The binder covers a surface of an SRPBCC family protein from Fulvivirga where strands bearing charged and aromatic side chains meet neighbouring loops. It is an 80-residue minibinder that presents its first and third helices to this site. All structures and outcomes described here come from computation, not measurement.

Target: MKNDKVEESVHRSITVEEPPEKAFEMFVNKFHEWWPQEYTWSQEVLDFIAIEPKQGGRCFERGPNGFECDWGRVIRYEPPYAITFTWQIGLNRDPVPDSDKASIVEVRFEAEDSQTHVQVNHHSFSRHGEGWQQYVAGLASAQGWSWLLDKYAAAFDTQS

Starting binder: VRSKEEEIEYLIQMIQALMYKLFKMLLNGNATEEEVEEIVKELYELLEELHEADPDNEFYERQKPNVKALYKLIKEKIAR

A model of the two together, with the target as the first chain:
């Protein structure tokens, strides 16, 4: 059988020195505090970016001049241990109105003594259509989820 | 087959995708007046469809004036 993989995915993880409740809160409720401007439509003029912390919640950003755009939907919400949302950001970084043409991000928060192991499984890249292989390769690169999770972990630091 | 709620959500996201295109045109400054007018026309068509489907839709009320304002800003930028 010469079928391609059913789904293409990126698995990345990081351990943070926080209990699951704090790890979840930082990832979801405080998304604006760590999500880098490079991964937004508004870039350096971003006003706000957020994940609404509920089942069916919006993943959205706001920019200047009334700009507001959803980049996903929360399809599984199980605080403090799990959240899944659609990734409605296309191959050219354009919004993807049709969720059937979107990849999926699963995030899990597993307690490890006084720490939390945070695991990201970003999968179903083939739903983005032709060119998805370059997209998944980008998210698998050093500038992808590894870099994003470094920003997330750094947010717990109060360095001066 | 989409429910009414799913259709409204899809319309909203279609409008957002077109607003995104206008937003990029404002930031980049490389659009023609014809390109901008075509997007604005499509935006108003989708906004009408949304209003007919959901007359009390808060996204419609919020975004309709923003389309007009953004169109004006882009036209001013094109004119120099």

Along the binder's first helix, Glu9, Gln13, Gln16 and Tyr20 make polar contacts, while Tyr10, Met14 and Phe23 pack against the target. Arg62 and Gln63 reach it from the third helix. Each variant is compared with the working design, the best so far, and the replaced residues are always the binder's.

With S3T, the binder is predicted to bind about as tightly as the starting design. Neither serine nor threonine at this loop position makes steady contact with the target.

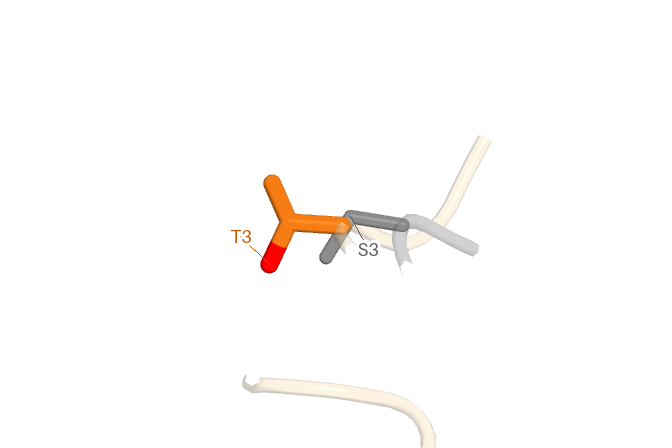
S3T, with no target residue near enough to draw; close-ups show old side chains in gray, new ones in orange and target residues in blue. Each close-up shows one of several predicted models, with close polar atoms joined by dashes; the description keeps to bonds found in a majority of the models.

Once Y20V and Q63F are introduced, predicted binding becomes far weaker. Valine keeps much of Tyr20's packing but cannot hydrogen-bond to target Asp94, and Phe63 loses the bond to the target's Gly66 backbone. Either loss may matter, and new polar contacts from binder Lys24 and Asn66 do not compensate.

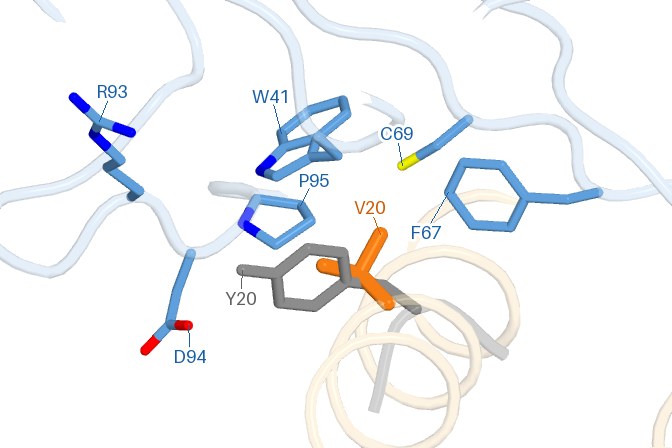
Y20V beside target Trp41, Phe67, Asp94 and Pro95.

The replacement Q13N leaves the modelled hold essentially unchanged. The shorter amide still packs on target Pro97 and exchanges a hydrogen bond to Gln88 for one to the Pro97 backbone, apparently an even trade.

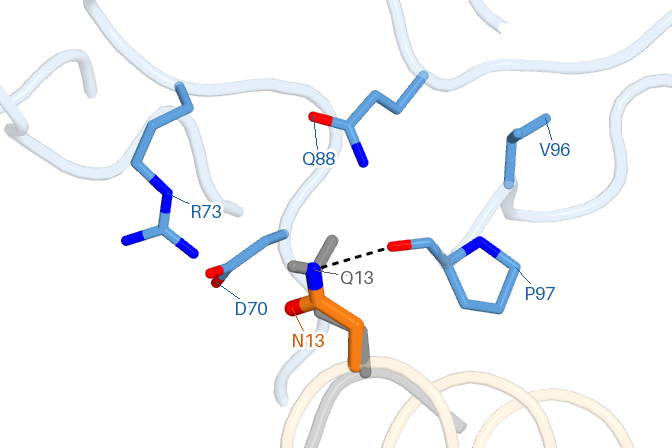
Q13N beside target Arg73, Gln88 and Pro97.

With Q16L and R62K in place, the binder falls far below the working design in predicted binding. Leucine retains packing on target Cys69 and Asp70 but cannot hydrogen-bond to the latter. Lys62 lacks arginine's salt bridge to target Glu68, and the bond from binder Gln63 also disappears.

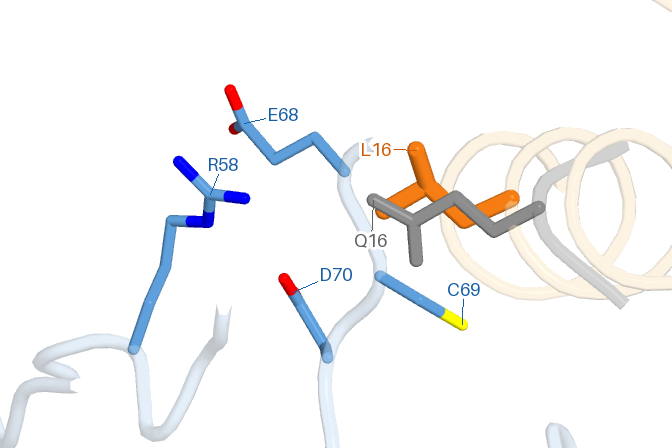
Q16L beside target Glu68, Cys69 and Asp70.

According to the model, E9K with Q16L likely diminishes binding greatly. No reliable pose emerges, so the new contacts are unknown. Lysine may be repelled by target Arg73, the former salt-bridge partner of Glu9, but its effect cannot be separated from leucine's.

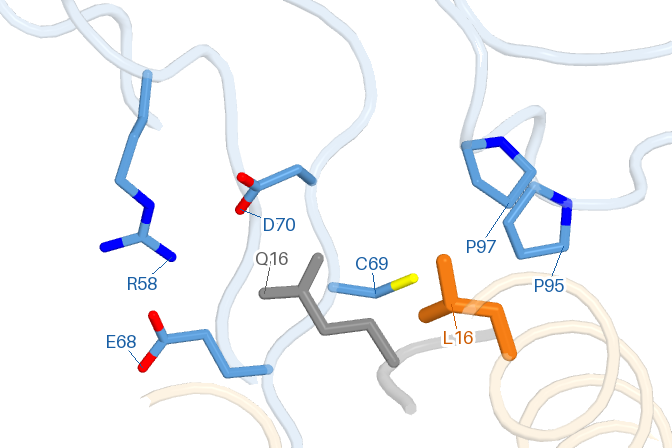
Q16L beside target Cys69, Asp70 and Pro97.

The variant carrying Q16A and Q63R is expected to bind far less strongly than the working design. Both glutamines, which hydrogen-bond to target Asp70 and Gly66 respectively, are removed, and the model cannot place the binder with confidence.

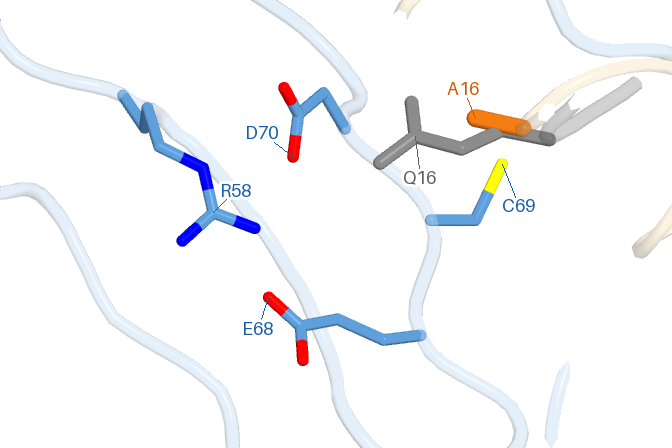
Q16A beside target Glu68, Cys69 and Asp70.

With A17L and F23L, the binder is predicted to bind more loosely. Leu17 packs on target Pro95 and Pro97, which alanine only grazes, while Leu23 keeps target Phe67 but loses Ser42 and Pro64. Either crowding at the prolines or the lost packing could be responsible.

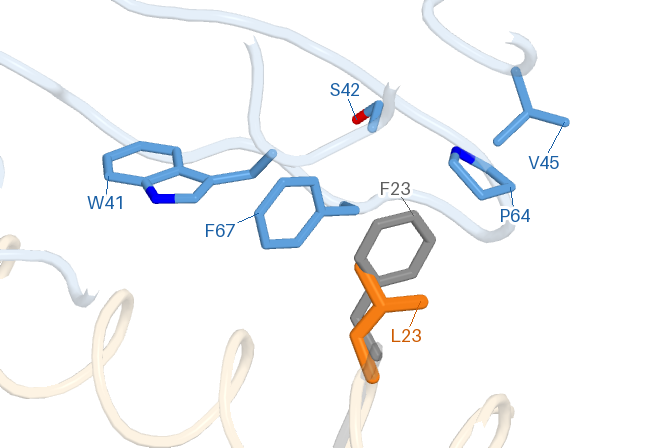
F23L beside target Ser42, Pro64 and Phe67.

Once Q63W alone is introduced, the modelled interaction becomes far weaker. Tryptophan packs on and hydrogen-bonds to target Glu68, abandoning the Gly66 backbone. Binder Phe59, Asn66 and Leu70 gain contacts, but Tyr10 leaves target Pro97 and Asp98, suggesting that the bulky ring shifts the whole binder.

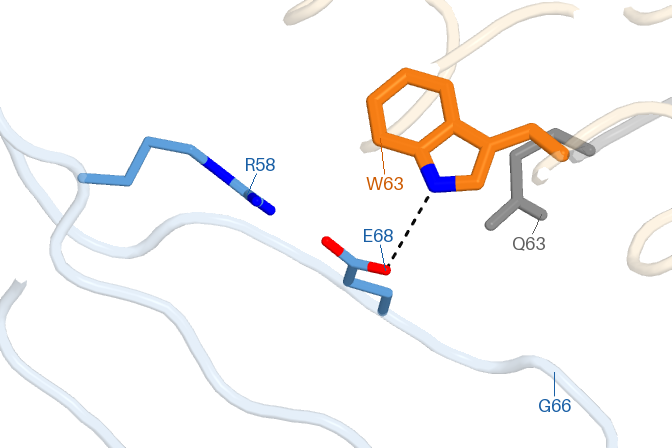
Q63W beside target Arg58, Gly66 and Glu68.

The pair E9Q and Q16F greatly loosens the predicted hold. The salt bridge to target Arg73 becomes a neutral hydrogen bond, and Phe16 packs along target Glu68 to Asp70 without hydrogen bonding. Binder Gln13, Tyr20 and Gln63 lose their bonds too, so the disturbance appears widespread.

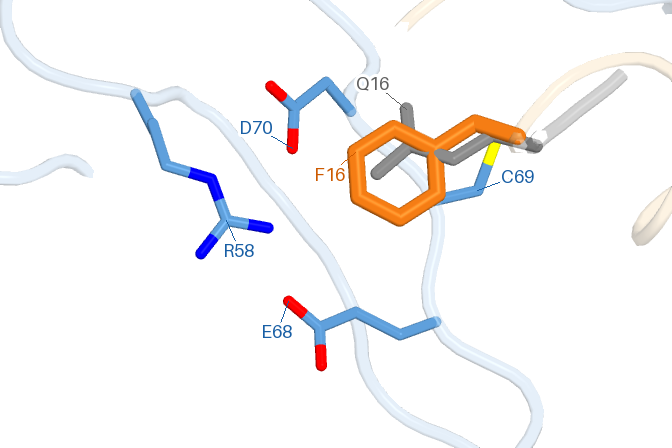
Q16F beside target Glu68, Cys69 and Asp70.

With Q13V and Q63N in place, the binder underperforms the working design in the prediction. Valine packs on target Pro95 and Pro97 but gives up the bond to Gln88, and Asn63 seems too short to bond to target Gly66. Binder Tyr20 also loses its bond to target Asp94.

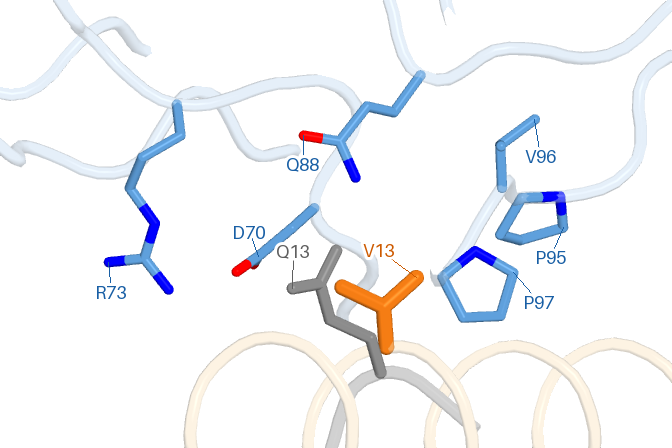
Q13V beside target Gln88, Pro95 and Pro97.

The model suggests that F23Q has little effect on binding. Like leucine, glutamine retains only the contact with target Phe67. Packing on Ser42 and Pro64 thus seems dispensable, which casts some suspicion on A17L in the earlier pair.

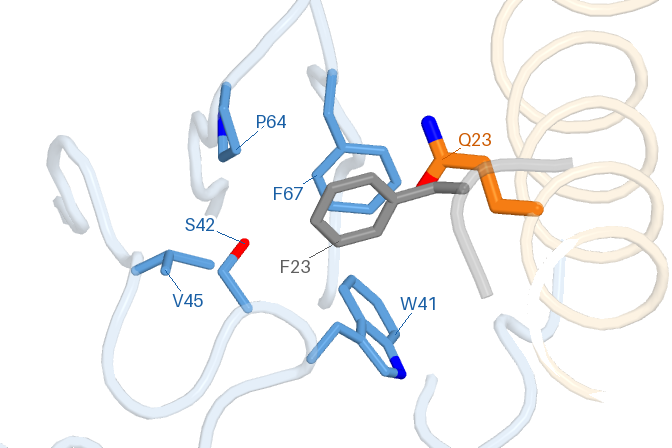
F23Q beside target Ser42, Pro64 and Phe67.

The E9D variant is expected to bind more strongly, and it becomes the working design. Both acids form a salt bridge with target Arg73, so the contacts do not explain the gain, although the shorter aspartate may hold its charge with less flexibility.

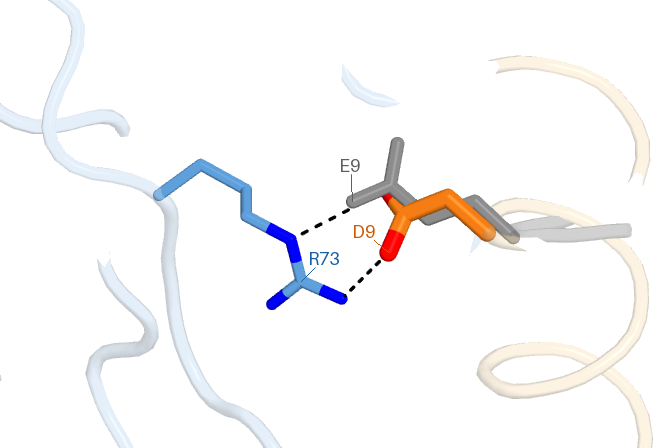
E9D beside target Arg73.

With R2Q and F59E, predicted binding is looser. Loop position 2 has no stable contact either way, while in the third helix Phe59 loses its light touch on target Glu68. A glutamate near that acid may be unfavourable, though neither replacement is tested alone.

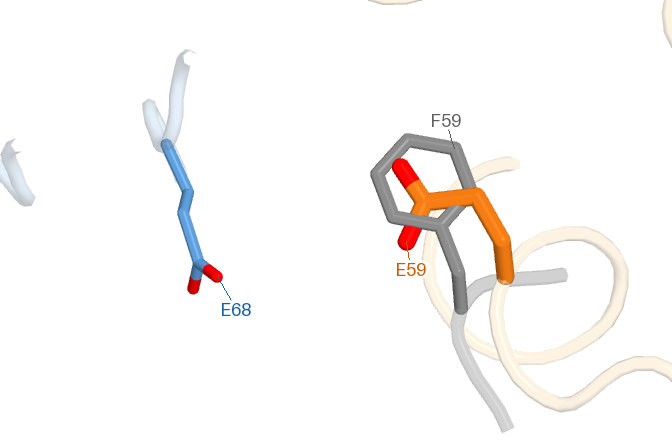
F59E beside target Glu68.

Once Q13R and Q16G are introduced, the model predicts a tighter binder, and both are carried forward. Arg13 packs on target Asp70 and Pro97 and bonds to the Pro97 backbone in place of Gln88, despite the like charge of target Arg73 nearby. Glycine scarcely meets the target, so Gln16's hydrogen bonds are not indispensable. Binder Asp9, Ala17 and Leu26 gain packing while Tyr10 loses some, perhaps because removing the side chain lets the helix settle closer.

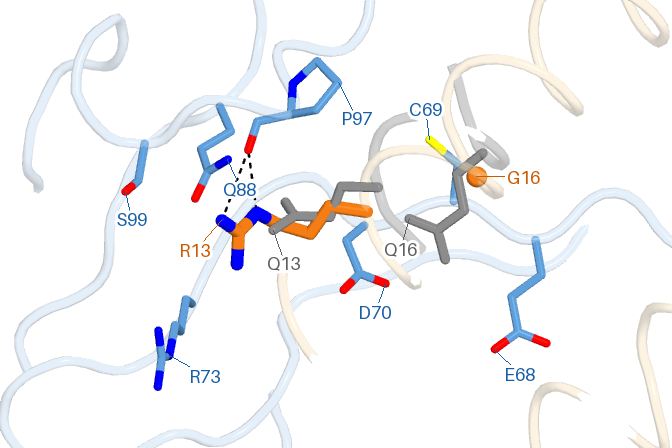
Q13R and Q16G beside target Cys69, Asp70, Arg73 and Pro97.

Together, R13N and L18E tighten the predicted hold, and both enter the working design. Asn13 stays on target Pro97 and hydrogen-bonds to Arg73, plausibly relieving the repulsion between arginines. The backbone of binder Asp9 also bonds to target Arg73, and Tyr10 regains target Asp98. Position 18 makes no steady contact, although an indirect contribution remains possible.

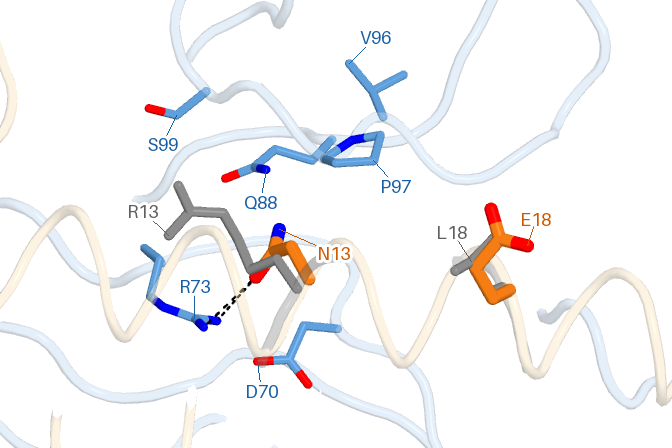
R13N and L18E beside target Arg73, Gln88 and Pro97.

With M19Q and Q63Y in place, computed binding falls below that of the working design. Gln19, in the first helix, keeps methionine's packing on target Phe67 and adds a bond to the Glu68 backbone. However, Tyr63 merely brushes target Gly66, and binder Leu26 leaves target Asn65. Position 63 is the likelier cause, given the result with Q63W.

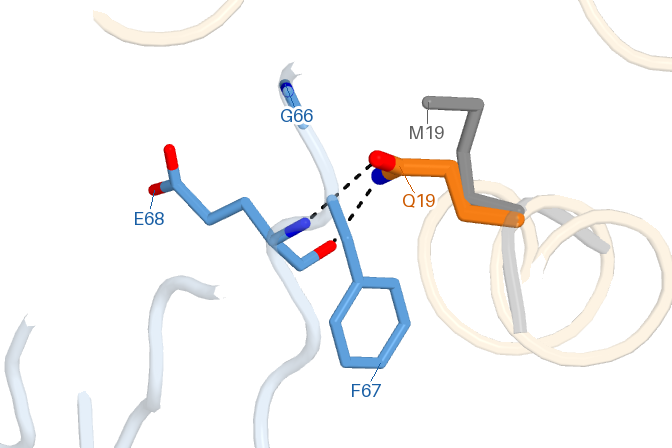
M19Q beside target Gly66, Phe67 and Glu68.

In the model, I39V with A69N leaves binding about the same, and neither is kept. These positions, in the second and third helices, have no lasting contact with the target before or after replacement.

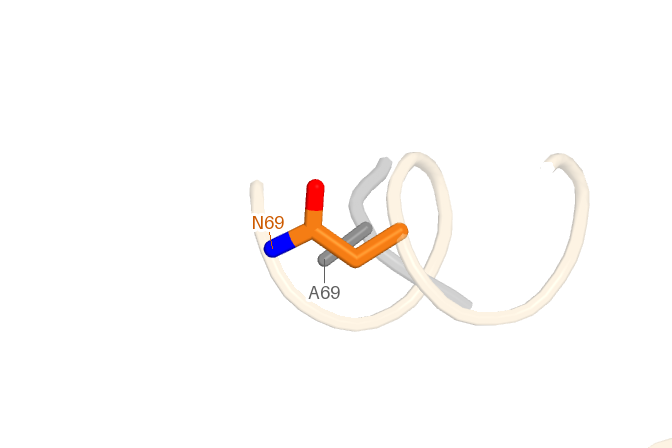
A69N, with no target residue near enough to draw.

The best design overall differs from the start by E9D, Q13N, Q16G and L18E. It has a confidently modelled interface and is predicted to bind far better.

Final binder: VRSKEEEIDYLINMIGAEMYKLFKMLLNGNATEEEVEEIVKELYELLEELHEADPDNEFYERQKPNVKALYKLIKEKIAR

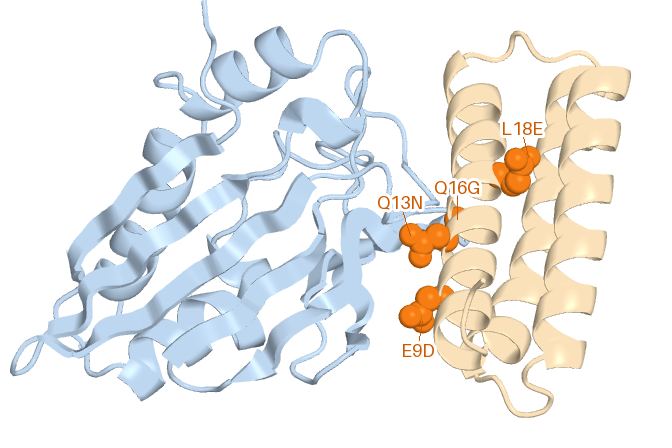
The final complex, with the target in pale blue, the binder in pale orange and side chains that differ from the start as orange spheres.

Against this target, the predictions favor an acid at binder position 9, preferably aspartate, and a polar residue such as asparagine at 13, both engaging target Arg73. Glycine suits position 16 in the combinations tried, whereas leucine, phenylalanine and alanine appear only in much poorer pairs. Binder Tyr10, Met14 and Ala17 cover the target's Pro95 to Asp98 loop, and Tyr20 combines aromatic packing on target Trp41 and Phe67 with a bond to Asp94. Position 23 tolerates glutamine.

In the third helix, the predictions favor keeping Gln63 for its bond to the target's Gly66 backbone, since every variant replacing it fares worse. On less direct evidence, they also favor retaining Phe59 and Arg62 against target Glu68. The clearest thing to avoid is a bulky ring at 63, while a positive charge at 9, an acid at 59 and a larger residue at 17 are suspect from paired replacements.